Q: The target is a peptidase inhibitor family I36 protein from Streptomyces: MKDKMIISKRAVQTAVAVACAVFGLAGPASASTAGANACTSGNSCASISGLTGHAAANNNGADCAYKNLCLYTGTNYTGTRYDLYSCKTYYLLKWYGNGSYVNNETANAVANYYDENGGYLHSDVPGMKSGQMDYSPVWSVRNC

The starting nanobody, numbered sequentially along its chain, is: EVQLVESGGGLVQAGGSLRLSCVASGITISNDLLAWYRQPPGNERDWVATIRGGQINYADSVKGRFTVSRDNAKNTLYLQMNSLEPEDTATYYCWDSKHDIWGQGTLVTVSS

A: All structures and binding effects here are computed and would need experimental confirmation.

Q: Might the R52T variant be expected to bind the target more poorly?

A: No, predicted binding is similar, so the starting design remains the incumbent. In the binder's CDR2, Arg52 hydrogen-bonds to target Asn112 and Ser123 and rests against Tyr120. The shorter threonine only grazes Tyr120, and binder Leu33 and Thr50 also lose some packing. That so little changes suggests the arginine's hydrogen bonds are dispensable.

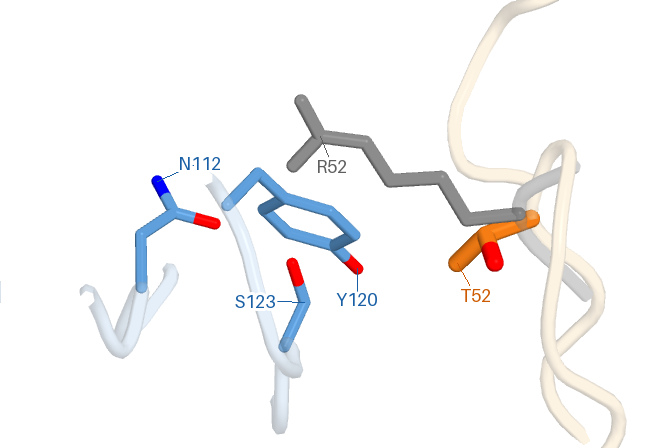
R52T beside target Asn112, Tyr120 and Ser123, with the old side chain gray, the new one orange and target residues blue. Dashes in these pictures mark polar contacts in a single prediction; some don't hold up in repeat predictions, and the text doesn't count them.

Q: Where does L33M/R52W stand relative to the incumbent?

A: Far behind in predicted binding. Leu33, in CDR1, normally nestles against target Val110, Ser123 and Val125. With a longer methionine there and a bulky tryptophan replacing Arg52, the nanobody cannot be placed reliably. Crowding is plausible, but neither mutation can be blamed individually.

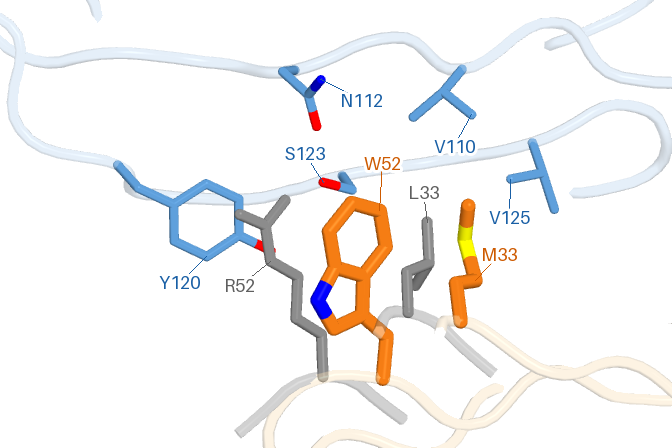
L33M/R52W with target Val110, Asn112, Tyr120, Ser123 and Val125.

Q: How does binding shift, if at all, with D100Q?

A: It is predicted to shift sharply upward, and this variant becomes the incumbent. Asp100, in CDR3, only brushes target Asn108. Glutamine lies against that residue and hydrogen-bonds to its backbone, while binder Trp95 and Trp102 gain hydrogen bonds to Asn108 too. The longer, neutral side chain can donate a hydrogen bond where aspartate cannot, which probably helps settle this part of the interface.

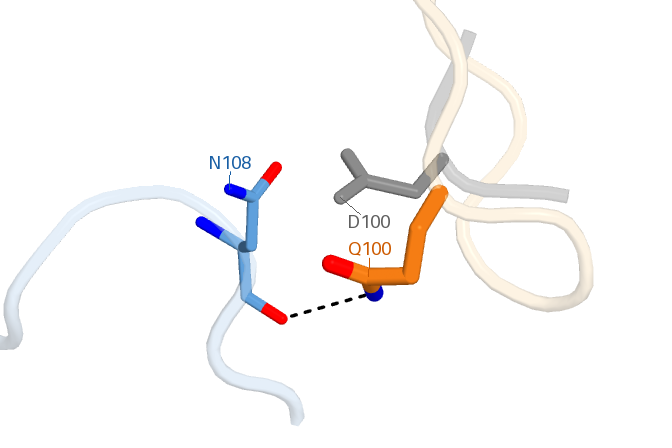
D100Q with target Asn108.

Q: Does L33R make this binder stickier to the target?

A: No, it should be far less sticky, and the mutation is dropped. No dependable binding arrangement emerges for Arg33. Leucine sits against target Val110, Ser123 and Val125, a mostly nonpolar patch that probably has trouble accommodating a long, charged side chain.

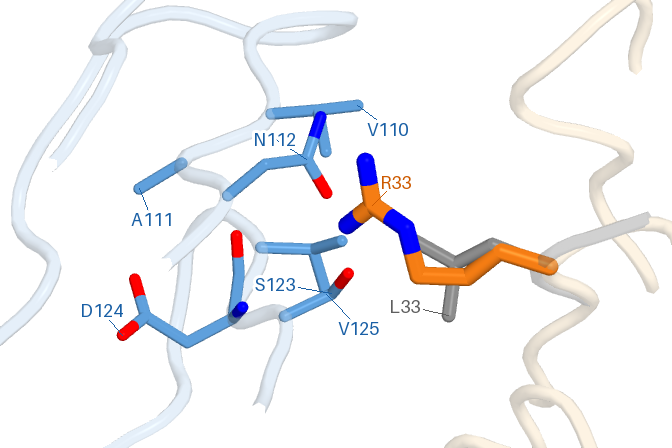
L33R, overlaid on the earlier design's pose, with target Val110, Ala111, Asn112, Ser123, Asp124 and Val125.

Q: Does R52K/N57Y/K98T sacrifice binding strength?

A: No, predicted strength improves, and all three mutations join D100Q in the incumbent. Lys52 keeps the contact with target Tyr120 but gives up arginine's hydrogen bonds. In CDR2, Asn57 touches only target Met128, whereas tyrosine also lies against His122 and hydrogen-bonds to it. CDR3 position 98 has no lasting contact either way, and binder Trp95 loses its hydrogen bond to Asn108. The tyrosine's wider reach could help, but the gain belongs to the set.

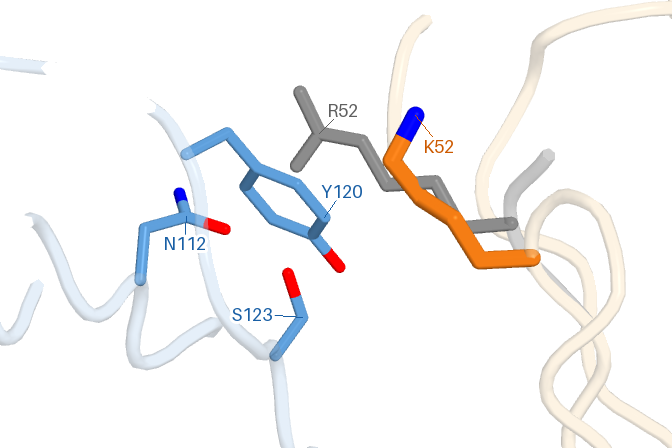
R52K with target Asn112, Tyr120 and Ser123.

Q: Does Y57N/S97T cost us anything in binding?

A: No, binding is expected to hold about level, so the incumbent stays. Returning to Asn57 gives up target His122 and keeps Met128. In CDR3, Thr97 presses against target Val110, which serine only skims, and target Val125 trades its contact with binder Leu33 for one with Tyr37. Threonine's extra methyl group may offset the missing ring, or the His122 contact may simply matter little.

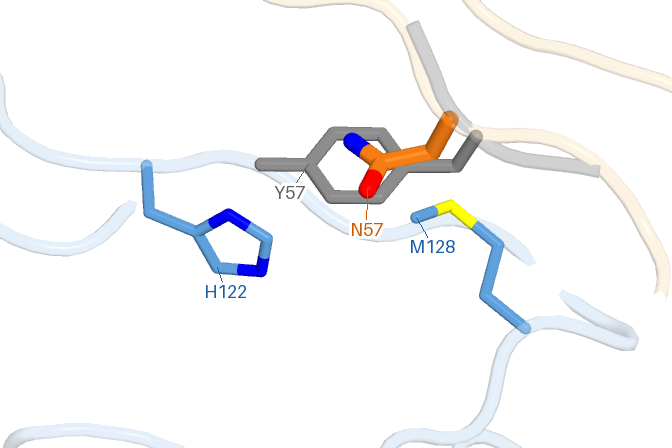
Y57N with target His122 and Met128.

Q: Might T50I/K52H/Y57R be expected to bind more poorly?

A: Yes, much poorer binding is expected, and none of these CDR2 mutations is kept. Ile50 extends threonine's contact with target Met128 to Ser123 and Val125. His52 adds a hydrogen bond to Tyr120, and Arg57 abandons His122 for one to the Ser123 backbone. Binder Trp47 also reaches Val125. However, binder Leu33 loses Ser123 and Val125, and framework Tyr37 loses its hydrogen bond to the target's Pro126 backbone. The new contacts seem to displace more valuable ones.

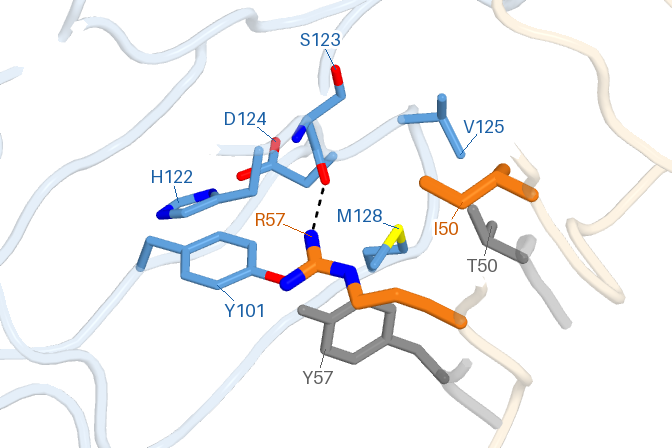
Y57R and T50I with target Tyr101, His122, Ser123, Asp124, Val125 and Met128.

Q: Where does Q55K/S97A stand against the incumbent?

A: Ahead in predicted binding, so both mutations are carried forward. Lys55, in CDR2, hydrogen-bonds to the backbone of target Leu121 just as glutamine does, and Ala97 grazes Val110 as lightly as serine. One mutation adds a positive charge and the other removes a hydroxyl, but the contacts do not explain the gain.

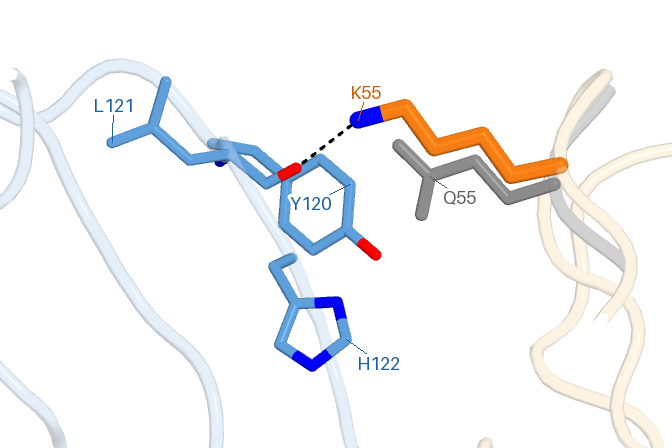
Q55K with target Tyr120, Leu121 and His122.

Q: How does binding shift, if at all, with K52H/W95T?

A: The predicted shift is downward, leaving the incumbent in place. His52 adds a hydrogen bond to lysine's contact with target Tyr120. But Trp95, in CDR3, spans target Asn108 and Val125, and threonine holds on to neither. Binder Lys55 also loses its bond to Leu121. Removing the large ring is a likely cause, though the two mutations are not separated.

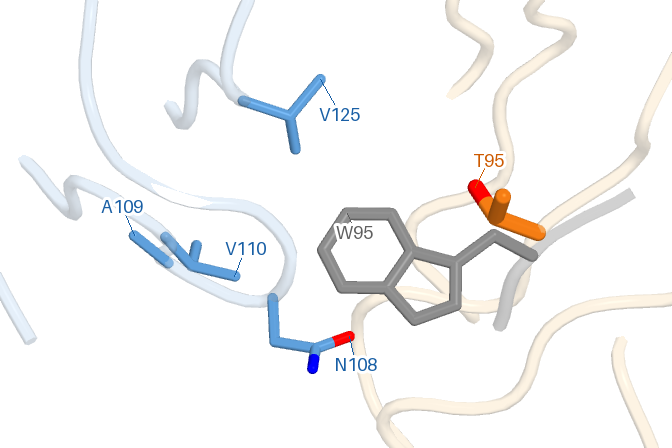
W95T with target Asn108, Ala109, Val110 and Val125.

Q: Does K52R/W95R/A97T make the binder stickier?

A: No, it is modelled as far less sticky and is set aside. Arg52 keeps target Tyr120 and regains its hydrogen bond to Ser123. Arg95 replaces tryptophan's packing with hydrogen bonds to Asn108 and the Ala107 backbone, while Thr97 brushes Ala109, Val110 and Val125. The nanobody sits differently, and its Gln100 and Trp102 lose their hydrogen bonds to Asn108. The new polar contacts apparently cannot make up for that disruption.

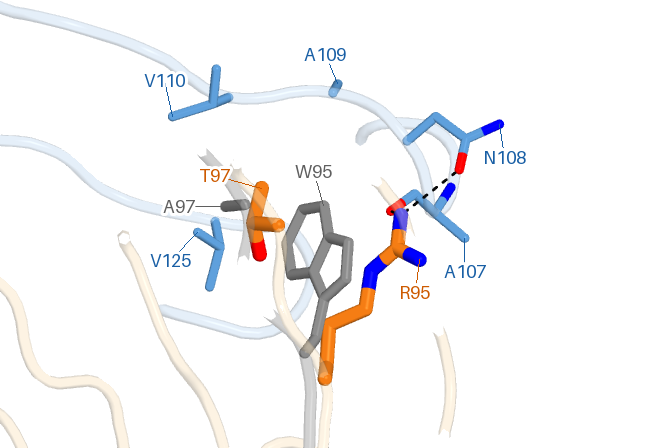
W95R/A97T with target Ala107, Asn108, Ala109, Val110 and Val125.

Q: Does L33F sacrifice binding strength?

A: Yes, a great deal of predicted strength is lost, so Leu33 stays. Phenylalanine meets the same target residues, Val110, Ser123 and Val125, and binder Lys52 even gains contact with Ser123. The contacts alone do not account for the drop. Perhaps a broad, rigid ring fits less well than branched leucine, so being hydrophobic is not enough here.

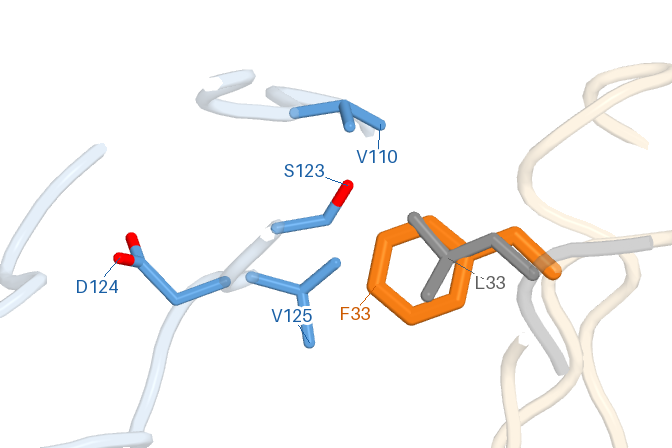
L33F with target Val110, Ser123, Asp124 and Val125.

Q: Does W95E/A97S cost us anything in binding?

A: Yes, the predicted loss is large, and the incumbent is unchanged. The variant finds no convincing position on the target, so its contacts cannot be read. Glutamate puts a negative charge where tryptophan covers target Asn108 and Val125. That seems the likelier problem, since Ser97, near target Val110, is tolerated in earlier incumbents.

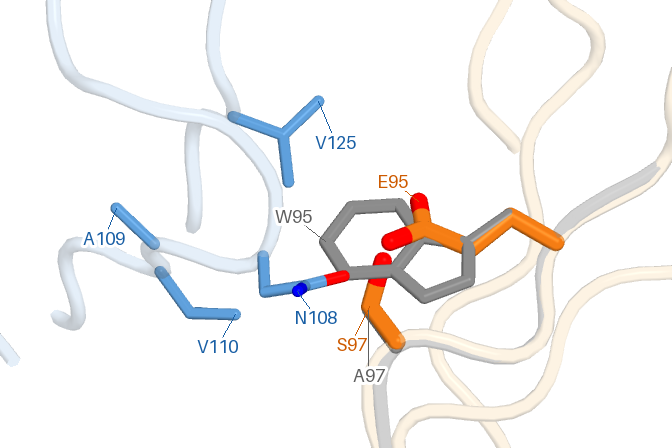
W95E/A97S, overlaid on the earlier design's pose, with target Asn108, Ala109, Val110 and Val125.

Q: Might K52S/W95T/Q100N be expected to bind more poorly?

A: Yes, far poorer binding is expected, and all three are dropped. Ser52 trades lysine's packing for hydrogen bonds to target Tyr120 and the Ser123 backbone. Thr95 again loses tryptophan's contacts, and binder Lys55 lets go of Leu121. Asn100 still touches target Asn108 but, one carbon shorter than glutamine, misses the backbone hydrogen bond. Weakening two contacts around Asn108 together may explain the size of the loss.

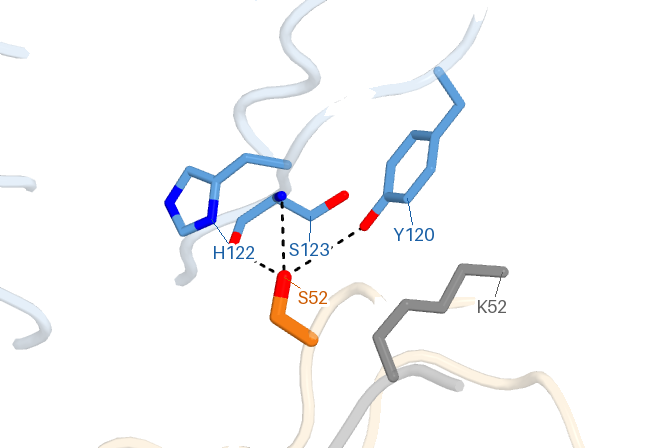
K52S with target Tyr120, His122 and Ser123.

Q: Where does Y57F stand relative to the incumbent?

A: About level in predicted binding, so Tyr57 is retained. Phenylalanine still lies against target His122 and Met128 but has no hydroxyl to hydrogen-bond with His122. This single mutation suggests that the bond contributes little.

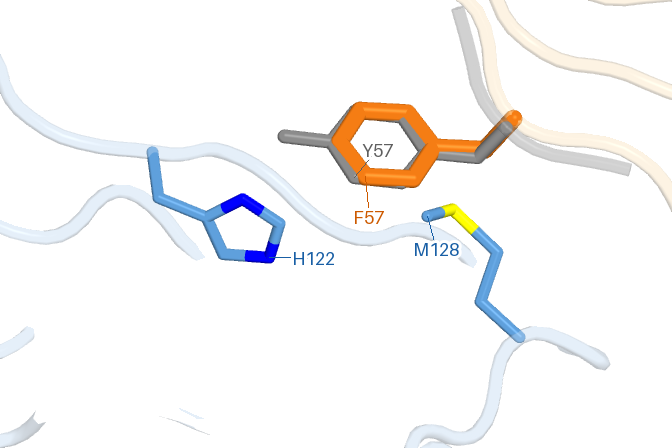
Y57F with target His122 and Met128.

Q: How does binding shift, if at all, with Y57T/W95L?

A: It is predicted to fall steeply, and the incumbent stands. Thr57 keeps target Met128 but loses His122, and Leu95 fails to maintain tryptophan's contacts with Asn108 and Val125. The nanobody moves on the target, and its Lys55 loses the bond to Leu121. Since an earlier variant tolerates a small residue at 57, suspicion falls mainly on the missing tryptophan.

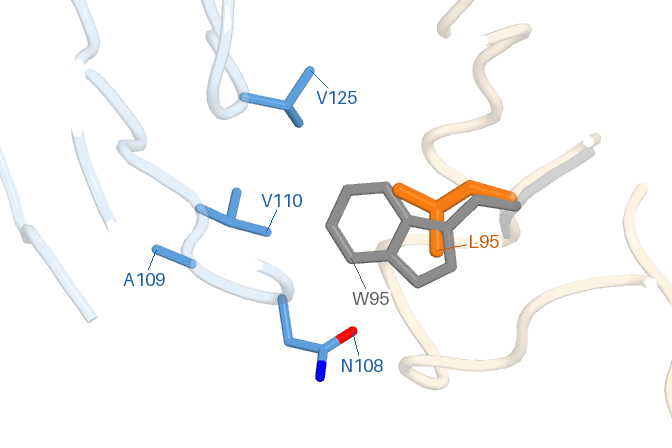
W95L with target Asn108, Ala109, Val110 and Val125.

Q: Which design comes out best overall?

A: The one carrying R52K/Q55K/N57Y/S97A/K98T/D100Q. It is predicted to bind far better than the start, with a confidently modelled interface. Its sequence is: EVQLVESGGGLVQAGGSLRLSCVASGITISNDLLAWYRQPPGNERDWVATIKGGKIYYADSVKGRFTVSRDNAKNTLYLQMNSLEPEDTATYYCWDATHQIWGQGTLVTVSS

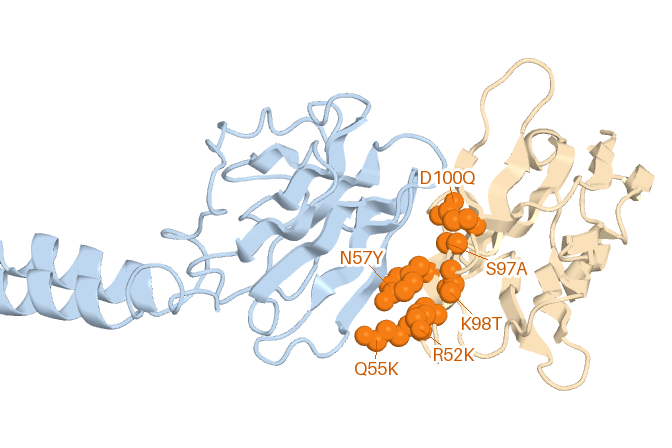
The whole final complex, with the target pale blue, the binder pale orange and side chains that differ from the start as orange spheres.

Q: What does this target want from a binder?

A: The predictions favor leucine at binder position 33, against target Val110, Ser123 and Val125, and tryptophan at 95, across Asn108 and Val125. At 100 they favor glutamine, a neutral donor long enough to reach the Asn108 backbone, with binder Trp102 hydrogen-bonding to the same residue. Binder Tyr37 holds the target's Pro126 backbone while Trp47 and Thr50 cover Met128, although none of these is probed alone.

CDR2 offers more freedom. The favored combination is Lys52 against target Tyr120, Lys55 at the Leu121 backbone, and tyrosine or phenylalanine at 57 over His122 and Met128, but neither Arg52's hydrogen bonds nor Tyr57's hydroxyl appears essential. Small residues are tolerated at binder position 97.

The predictions argue against a charge or an aromatic ring at 33, and against replacing Trp95, since every variant that does so fares worse, though always alongside other mutations. They also discourage chasing extra hydrogen bonds at the expense of the packing around target Val125 or the bonds to Asn108.